Target, an RNA polymerase sigma factor from Bacteroidota: MTFTEAFEAYHQQAFRLAYRILGSREEAEDAVQDVFLTIWRLWGKYDQKRNFKSWMMKILVNRCIDRLRHQKNLFFDTTENPGTVKTTIARESTPDQVLENQQLADYVKSLSALLPPKQKVVFVLRDLENYEMEEIAILTGMPMNIIKQHLYLARKFIRERMRKQ

Starting minibinder, 63 residues: DDEYEEIEKEVKKRMKENGVDEGLYVIILYYAARMYKYRGMSKEGVLKAVDKLIEVIKELKKQ

Modelled complex:
């Protein structure tokens, strides 16, 4: 498989996952572009015995985490607690505004946007995209106990917001 | 679209002049088309963004 063939086969799939993580078409396109430039630079070192999709998705997930962190650096929040996100109300709709549409899936998606970067990525991969826990460990490079902790905190945050509605 | 054909021709010229690897032509042309057709960027804006992308590619080759 050539590099051009890999781009043609996989760039749309990479975009769809990046869009679910980043929530912005432009951010997702930029992330996928960056991923394929990285793959191009490393193409001569790519082991053809390795599954390409898994390799690409690992690069993509890590780039998405980095991009989410960049979005949050404006207020220098070093905690993993979702309750400290008070950047601006004008930039993000409150979860209450989506309940009138009676689409719980959209409501959960909007709540997930408030999660810290690693919690958001783990939640999207596990609960929205149905990745197995072992695969999430491979993609993120996180130890299993850390993945479980992030998932617990993400689910707790979302569950508490849904109960108050 | 005649304007996009001009953009595509100019992008290919800049990639060739800068020694950009032919394997990357698909990526650069894909994003040039997205910037023009879907993001609504002007011809000048697209070409300026492509020039910046070519500079990023040159920096990646040095690593």
């Amino acid at each position: 498989m050539t590099f051009t063939e890999a781009f043609e086969a996989y760039h749309q799939q990479a975009f769809r996952l990046a869009y679910r993580i980043l929530g912005s078409r432009e951010e997702a396109e930029d992330a996928v572009q960056d991923v394929f430039l990285t793959i191009w630079r490393l193409w001569g070192k790519y082991d053809q015995k390795r599954n390409f999709k898994s390799w690409m998705m690992k690069i993509l997930v890590n780039r998405c985490i980095d991009r989410l962190r960049h979005q949050k650096n404006l207020f220098f929040d070093t905690t993993e607690n979702p309750g400290t996100v008070k950047t601006t109300i004008a930039r993000e709709s409150t979860p209450d505004q989506v309940l009138e549409n009676q689409q719980l899936a959209d409501y959960v998606k909007s709540l997930s946007a408030l999660l810290p970067p690693k919690q958001k990525v783990v939640f999207v991969l596990r609960d929205l995209e149905n990745y197995e826990m072992e695969e999430i460990a491979i993609l993120t490079g996180m130890p299993m106990n850390i993945i479980k902790q992030h998932l617990y905190l993400a689910r707790k945050f979302i569950r508490e917001r849904m109960r108050k509605q | 679209d005649d304007e996009y054909e001009e953009i595509e021709k100019e992008v290919k010229k800049r990639m060739k002049e800068n020694g950009v690897d032919e394997g990357l032509y698909v990526i650069i042309l894909y994003y040039a088309a997205r910037m023009y057709k879907y993001r609504g960027m002007s011809k000048e804006g697209v070409l300026k963004a492509v020039d910046k992308l070519i500079e990023v590619i040159k920096e990646l080759k040095k690593q």

The site was almost entirely helical. It combined a hydrophobic patch (target F3, F7, L37 and W40) with a polar stretch (target E26, E29, D30 and Q33). The binder's second helix ran across both, placing L24 and I27 on the patch and Y31, R34 and R39 on the polar stretch. Its third helix added L53, I57, L60 and K61 along target Q33, L37, W40 and R41.

All structures and binding changes here came from a computational model's assessment of predicted interfaces, not from measurements. Each variant was compared with its parent, the best design up to that point.

Y31Q and R39Y together gave a poorer predicted binder. Y31 had rested against target E29 and Q33 and hydrogen-bonded to the Q33 backbone, whereas glutamine offered only a hydrogen bond to Q33. R39 had formed salt bridges with target E29 and D30, while tyrosine just grazed target R25 and E26. Losing either the ring at 31 or the charge at 39 could have been responsible.

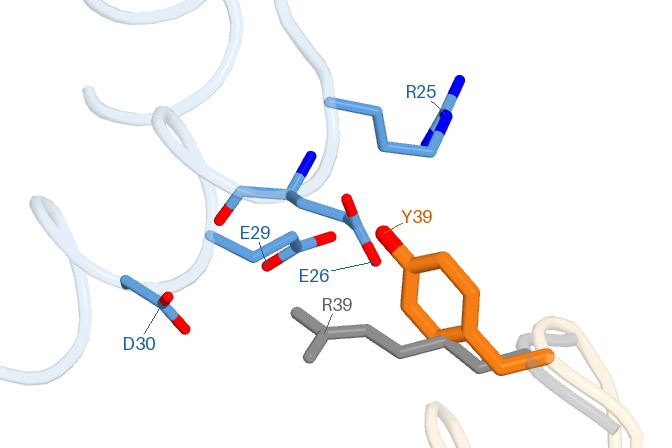
R39Y near target R25, E26, E29 and D30, with the old side chain gray, the new one orange and target residues blue. Throughout, dashed lines are the polar contacts of just the one model drawn; the text counts only contacts that most of the models share.

With R34K, predicted affinity decreased. Lysine kept the salt bridge to target E29 and lost arginine's close approach to the like-charged target R25. However, binder R39 switched its salt bridge from target E29 to E26. The binder's two arginines may have worked as a pair, in an arrangement that charge alone could not preserve.

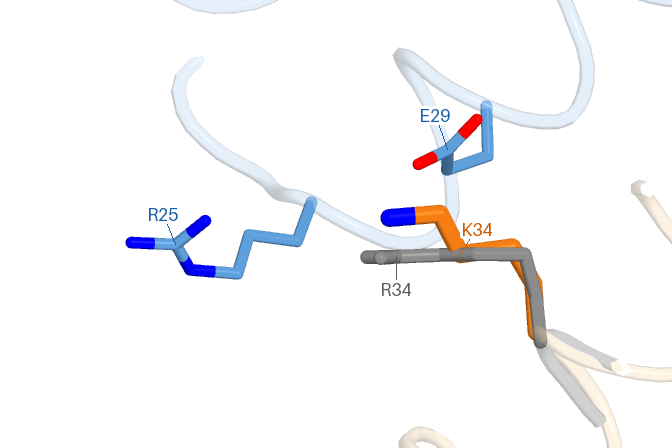
R34K beside target R25 and E29.

R39K was predicted to bind more weakly. Lysine still paired with target E29, but the salt bridge to D30 and the contact with E26 disappeared. Arginine's broad guanidinium group can engage neighboring carboxylates at once, which probably suited this acidic cluster.

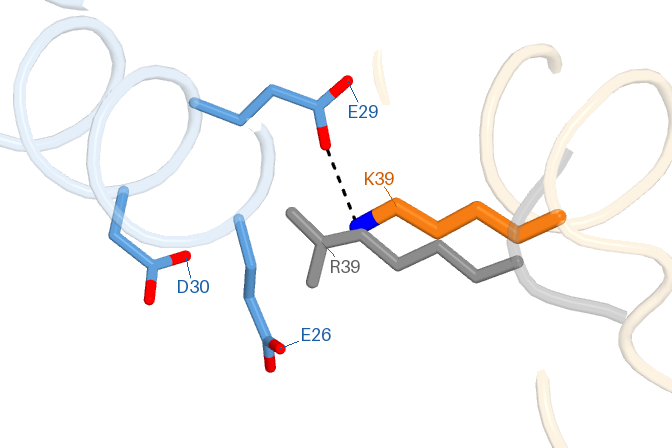
R39K with target E26, E29 and D30.

L24K was predicted to be severely damaging. Leucine had nestled against target F3 and W40, and with lysine the model could not place the binder reliably. A charge among those aromatic rings would likely be costly to bury.

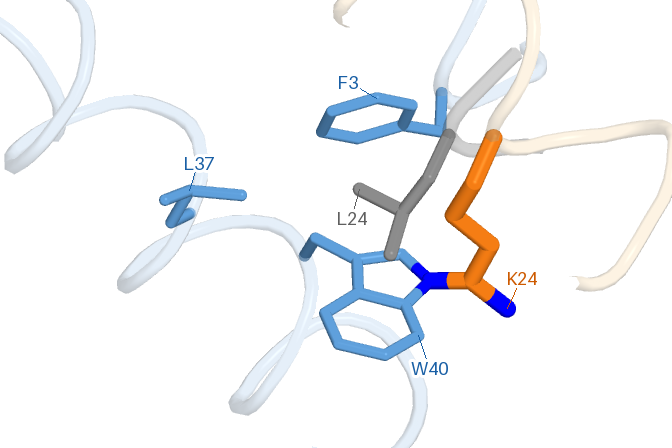
L24K near target F3, L37 and W40.

The double replacement D21E and Y30S was predicted to destabilize the complex. In the parent, loop residue D21 lay against target W40 and hydrogen-bonded to it, while Y30 covered target F7 and H11. The variant had no dependable modelled pose, so its contacts were uncertain, and neither the longer acid nor the missing ring could be singled out.

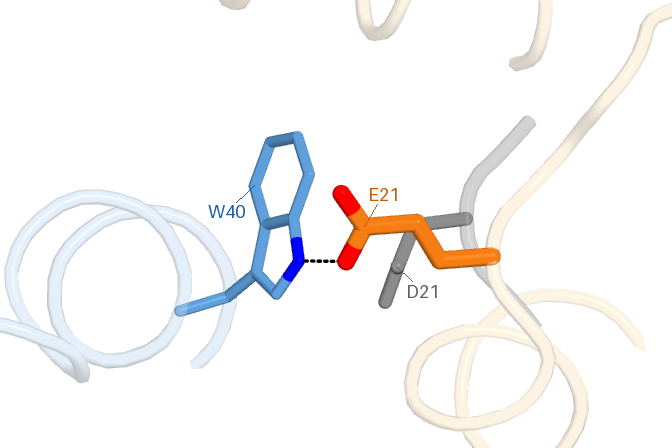
D21E next to target W40.

R34V made a poorer predicted binder. Valine touched target E29 but could not form a salt bridge, and a new contact between binder V26 and target E8 did not compensate. Both replacements at 34 had relieved the apparent clash of charges with target R25, so arginine seemed worth that cost.

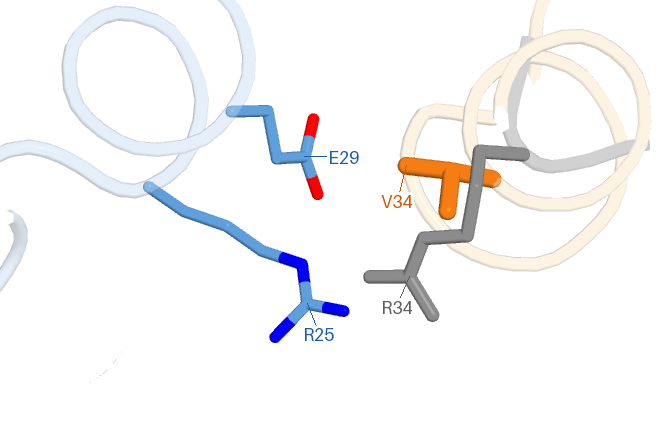
R34V alongside target R25 and E29.

Predicted affinity decreased with Y31F. The ring still lay against target E29 and Q33 and also reached V32, but the hydrogen bond to the Q33 backbone was gone. Since only a hydroxyl had been removed, that group probably helped the ring sit on this polar surface.

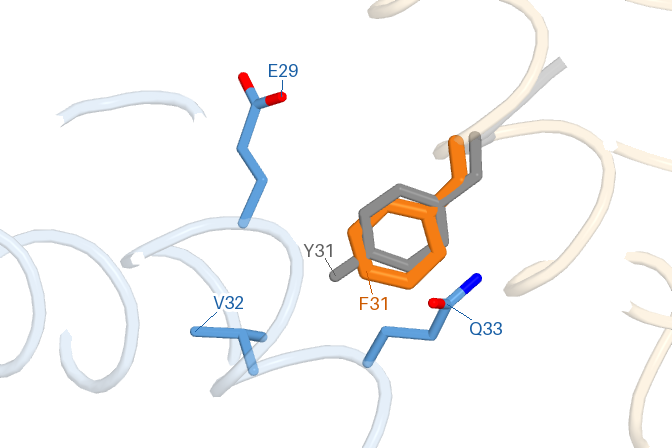
Y31F with target E29, V32 and Q33.

G23Q was predicted to be advantageous. Glycine, early in the second helix, had made only glancing contact with target F3 and T4. Glutamine leaned against F3, and a backbone hydrogen bond to T4 appeared. The side chain probably filled unused space, and may also have steadied the helix, as glycine favors helices poorly. This variant became the parent.

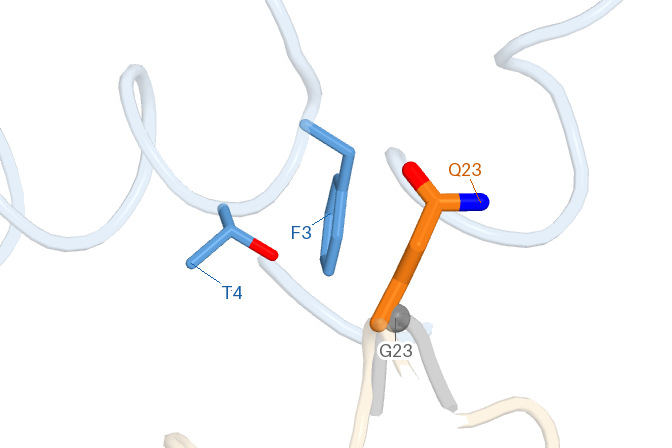
G23Q beside target F3 and T4.

Y38T was predicted to be tolerated, with essentially no change. Neither tyrosine nor threonine made a lasting contact with the target, despite sitting next to binder R39. The parent kept Y38.

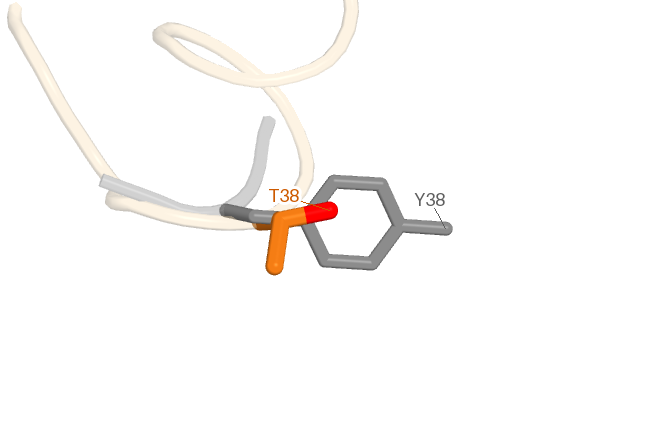
Y38T, with no target residue close enough to be drawn.

The L60Q variant was predicted to bind more weakly. From the third helix, leucine had touched both L37 and R41 of the target, while glutamine retained only R41. A polar amide was presumably a poor partner for the hydrocarbon side chain of L37.

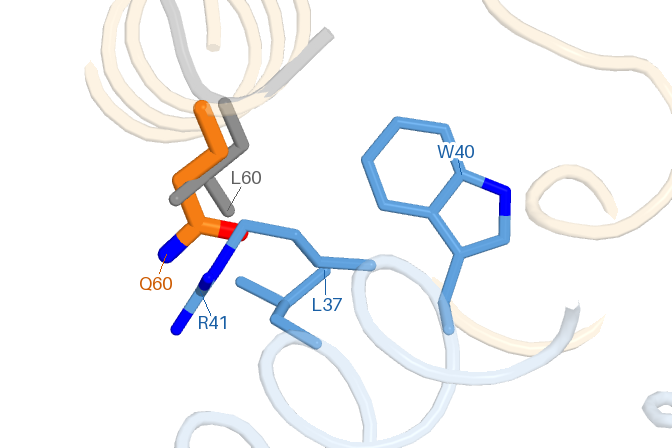
L60Q near target L37, W40 and R41.

Y31M was predicted to be damaging. In this parent, tyrosine spanned target F7, E29 and Q33. Methionine reached only E29, although binder I27 picked up target F36. With the earlier replacements at 31, this suggested that the position needed the broad ring as well as its hydroxyl.

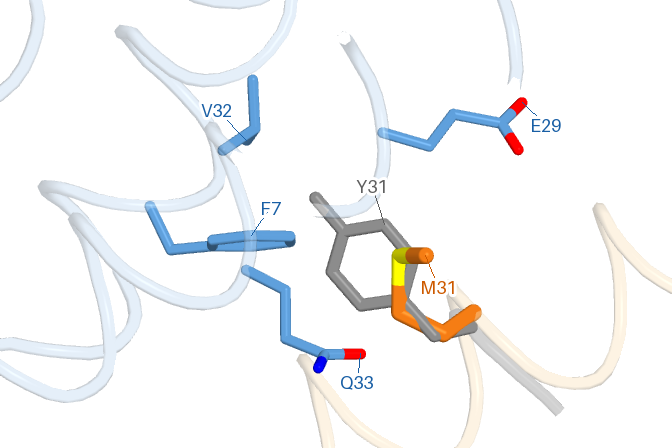
Y31M among target F7, E29, V32 and Q33.

M35Y was predicted to stabilize the complex. Methionine had no persistent target contact, whereas tyrosine hydrogen-bonded to target Q33. Binder Y31 also regained its hydrogen bond to the Q33 backbone, and binder R39 formed one to the backbone of target E26. A long side chain with a polar tip seemed to reinforce this polar region. The replacement joined G23Q in the parent.

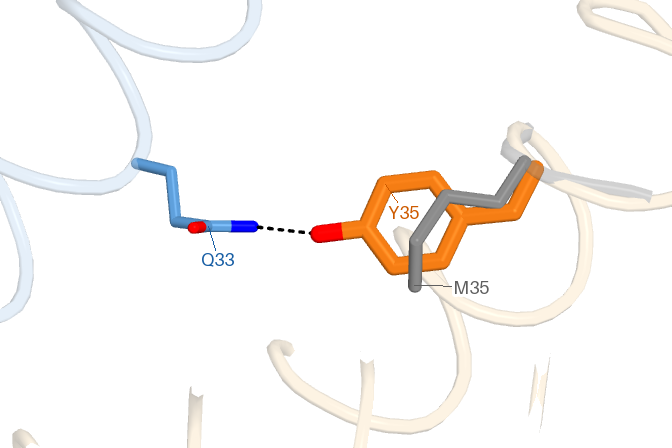
M35Y next to target Q33.

Q63N left predicted affinity about where it was. At the binder's C terminus, both amides only brushed target R41, so there was little to gain or lose by shortening the side chain. It was not carried forward.

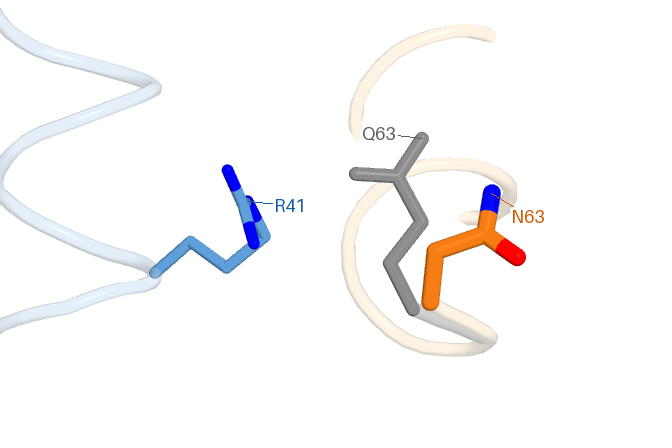
Q63N near target R41.

Y38T, tried again in the parent carrying Y35, was predicted to be neutral. Position 38 still had no steady partner on the target with either side chain, and the parent stayed the same.

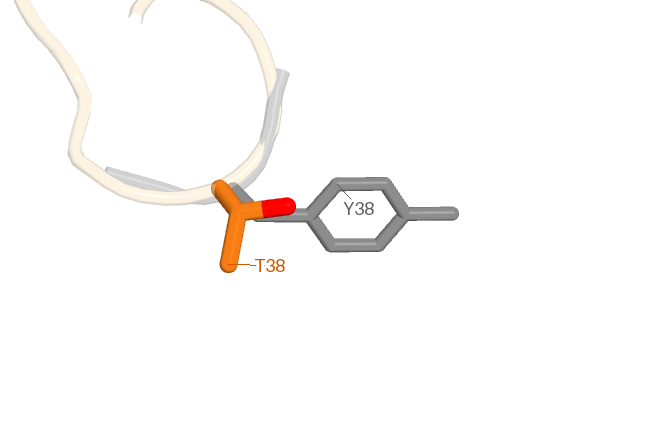
Y38T in the Y35 parent, with no target residue near enough to show.

Y30H combined with Y35Q was predicted to be tolerated, binding about as well as the parent. Histidine kept target F7 but lost H11, and glutamine lacked tyrosine's hydrogen bond to target Q33. Binder Y31 lost target F7, and the bonds from Y31 and R39 to the target backbone disappeared. Meanwhile, binder V26, I27 and R34 gained packing with target F7, F36 and E29, respectively. Those gains may have offset the losses, but the pair was not kept.

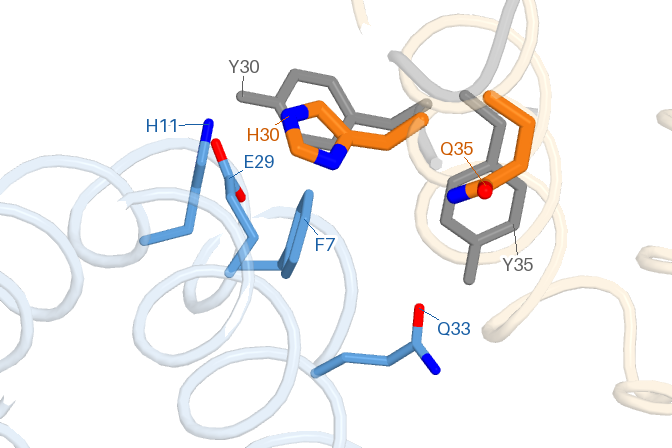
Y30H and Y35Q with target F7, H11, E29 and Q33.

I27L with L29N gave a better predicted binder. Isoleucine had contacted target F3 and F7, while leucine bridged F7 and L37. Binder V26 gained target F7 and E8, and binder Y31 added a hydrogen bond to the backbone of target E29. Position 29 of the binder had no steady target contact before or after. A better fit from leucine's different branching was plausible, but neither replacement was tested alone. Both went into the parent.

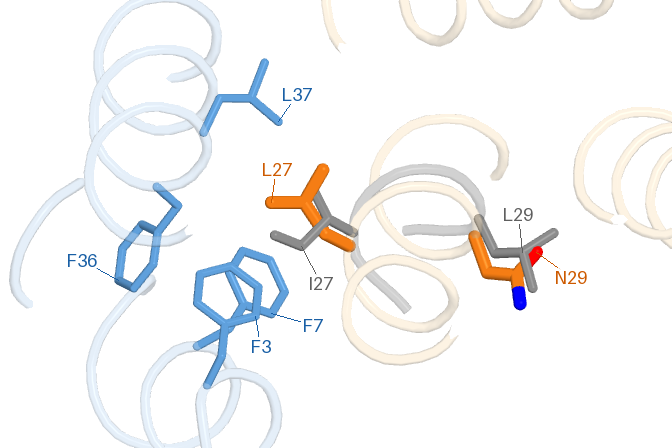
I27L and L29N with target F3, F7, F36 and L37.

L53F was predicted to destabilize the complex. Phenylalanine kept leucine's contact with target Q33 and added L37, but binder V26 lost target E8. The larger ring may have nudged the binder out of position, though the contacts did not clearly explain the result.

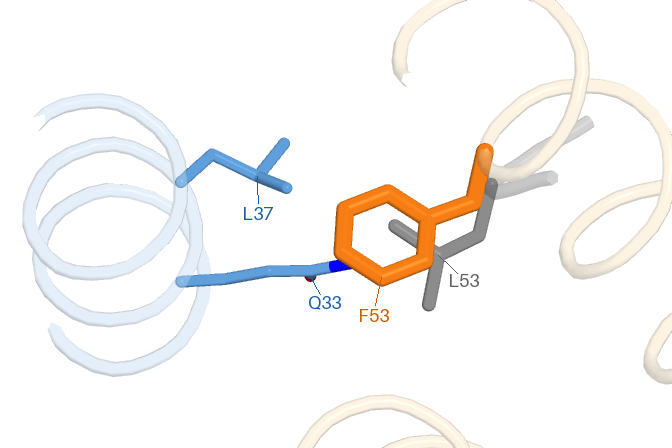
L53F beside target Q33 and L37.

With L24F, predicted affinity decreased sharply. Phenylalanine touched target F3 and W40 just as leucine had, but its surroundings rearranged. Binder D21 lost its hydrogen bond to W40, I57 lost W40, and L27 traded target L37 for F3, while Q23 came against W40. The ring was probably too bulky. Taken with L24K, this suggested that position 24 required both hydrophobicity and the right size.

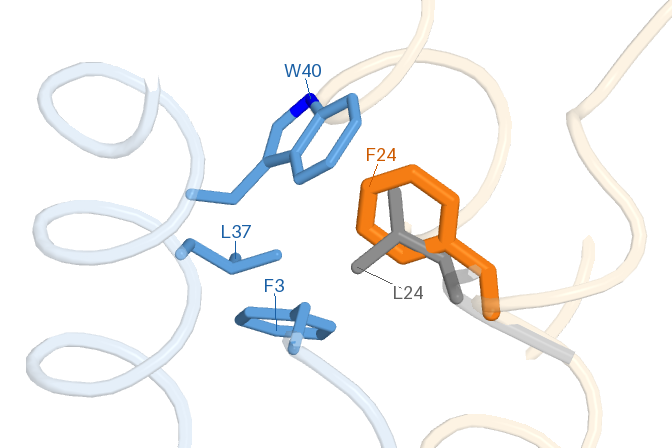
L24F among target F3, L37 and W40.

Y30R was predicted to bind more weakly. Arginine kept tyrosine's contacts with target F7 and H11, adding a hydrogen bond to H11 and a salt bridge to target E29. Binder R34 and R39 also gained interactions with target E29 and E26, respectively. However, binder V26 lost target E8 and Y31 lost F7. The extra polar bonds apparently did not make up for looser packing, and a ring may have suited F7 better, consistent with histidine being tolerated alongside Y35Q.

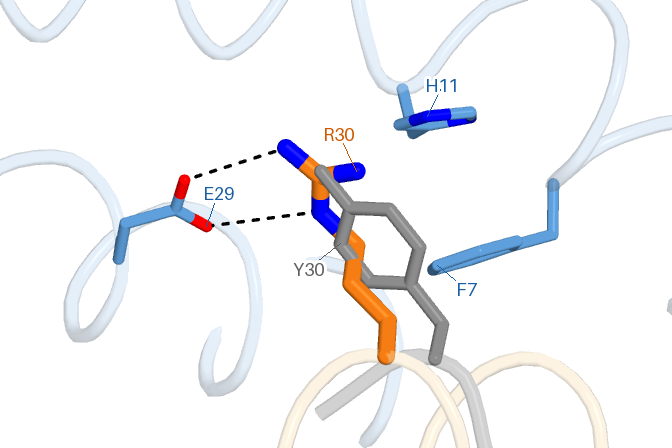
Y30R with target F7, H11 and E29.

The best design carried G23Q, I27L, L29N and M35Y. It was predicted to bind much more tightly than the starting design, and its interface was modelled with confidence.

Final sequence: DDEYEEIEKEVKKRMKENGVDEQLYVLINYYAARYYKYRGMSKEGVLKAVDKLIEVIKELKKQ

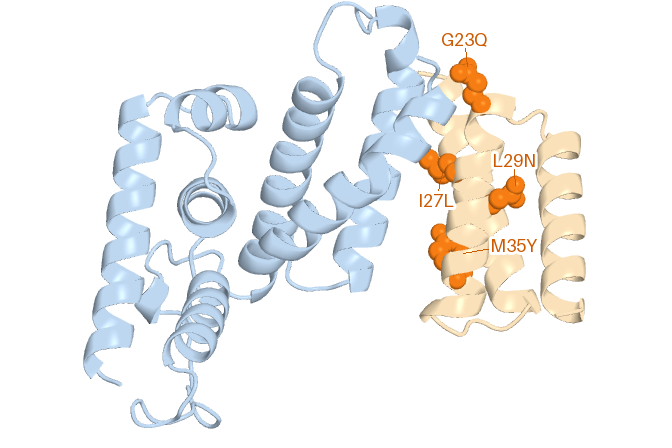
The whole final complex, with the target pale blue, the binder pale orange and side chains that differ from the start as orange spheres.

On the target's hydrophobic patch, the predictions favored closely fitting aliphatic side chains. Binder L24 against target F3 and W40 was the most sensitive position tested, with L27, I57 and L60 covering the rest of the patch and L53 adjoining it at target Q33. Around the edge, they favored glutamine over glycine at binder 23 and a ring at 30 against target F7, while D21 supplied a hydrogen bond to target W40.

On the polar stretch, they favored tyrosine at binder 31 for both packing and hydrogen bonds to the target backbone, and arginine at 34 and 39 facing the acidic cluster. Tyrosine at 35 helped, apparently through target Q33, although its loss was tolerated together with Y30H. Positions 38 and 63 mattered little with the replacements tried.

The changes to avoid, on these predictions, were charge or an aromatic ring at binder 24, extra bulk at 53, a polar amide at 60, arginine at 30, and giving up Y31 or either interface arginine, even for similar residues such as phenylalanine or lysine.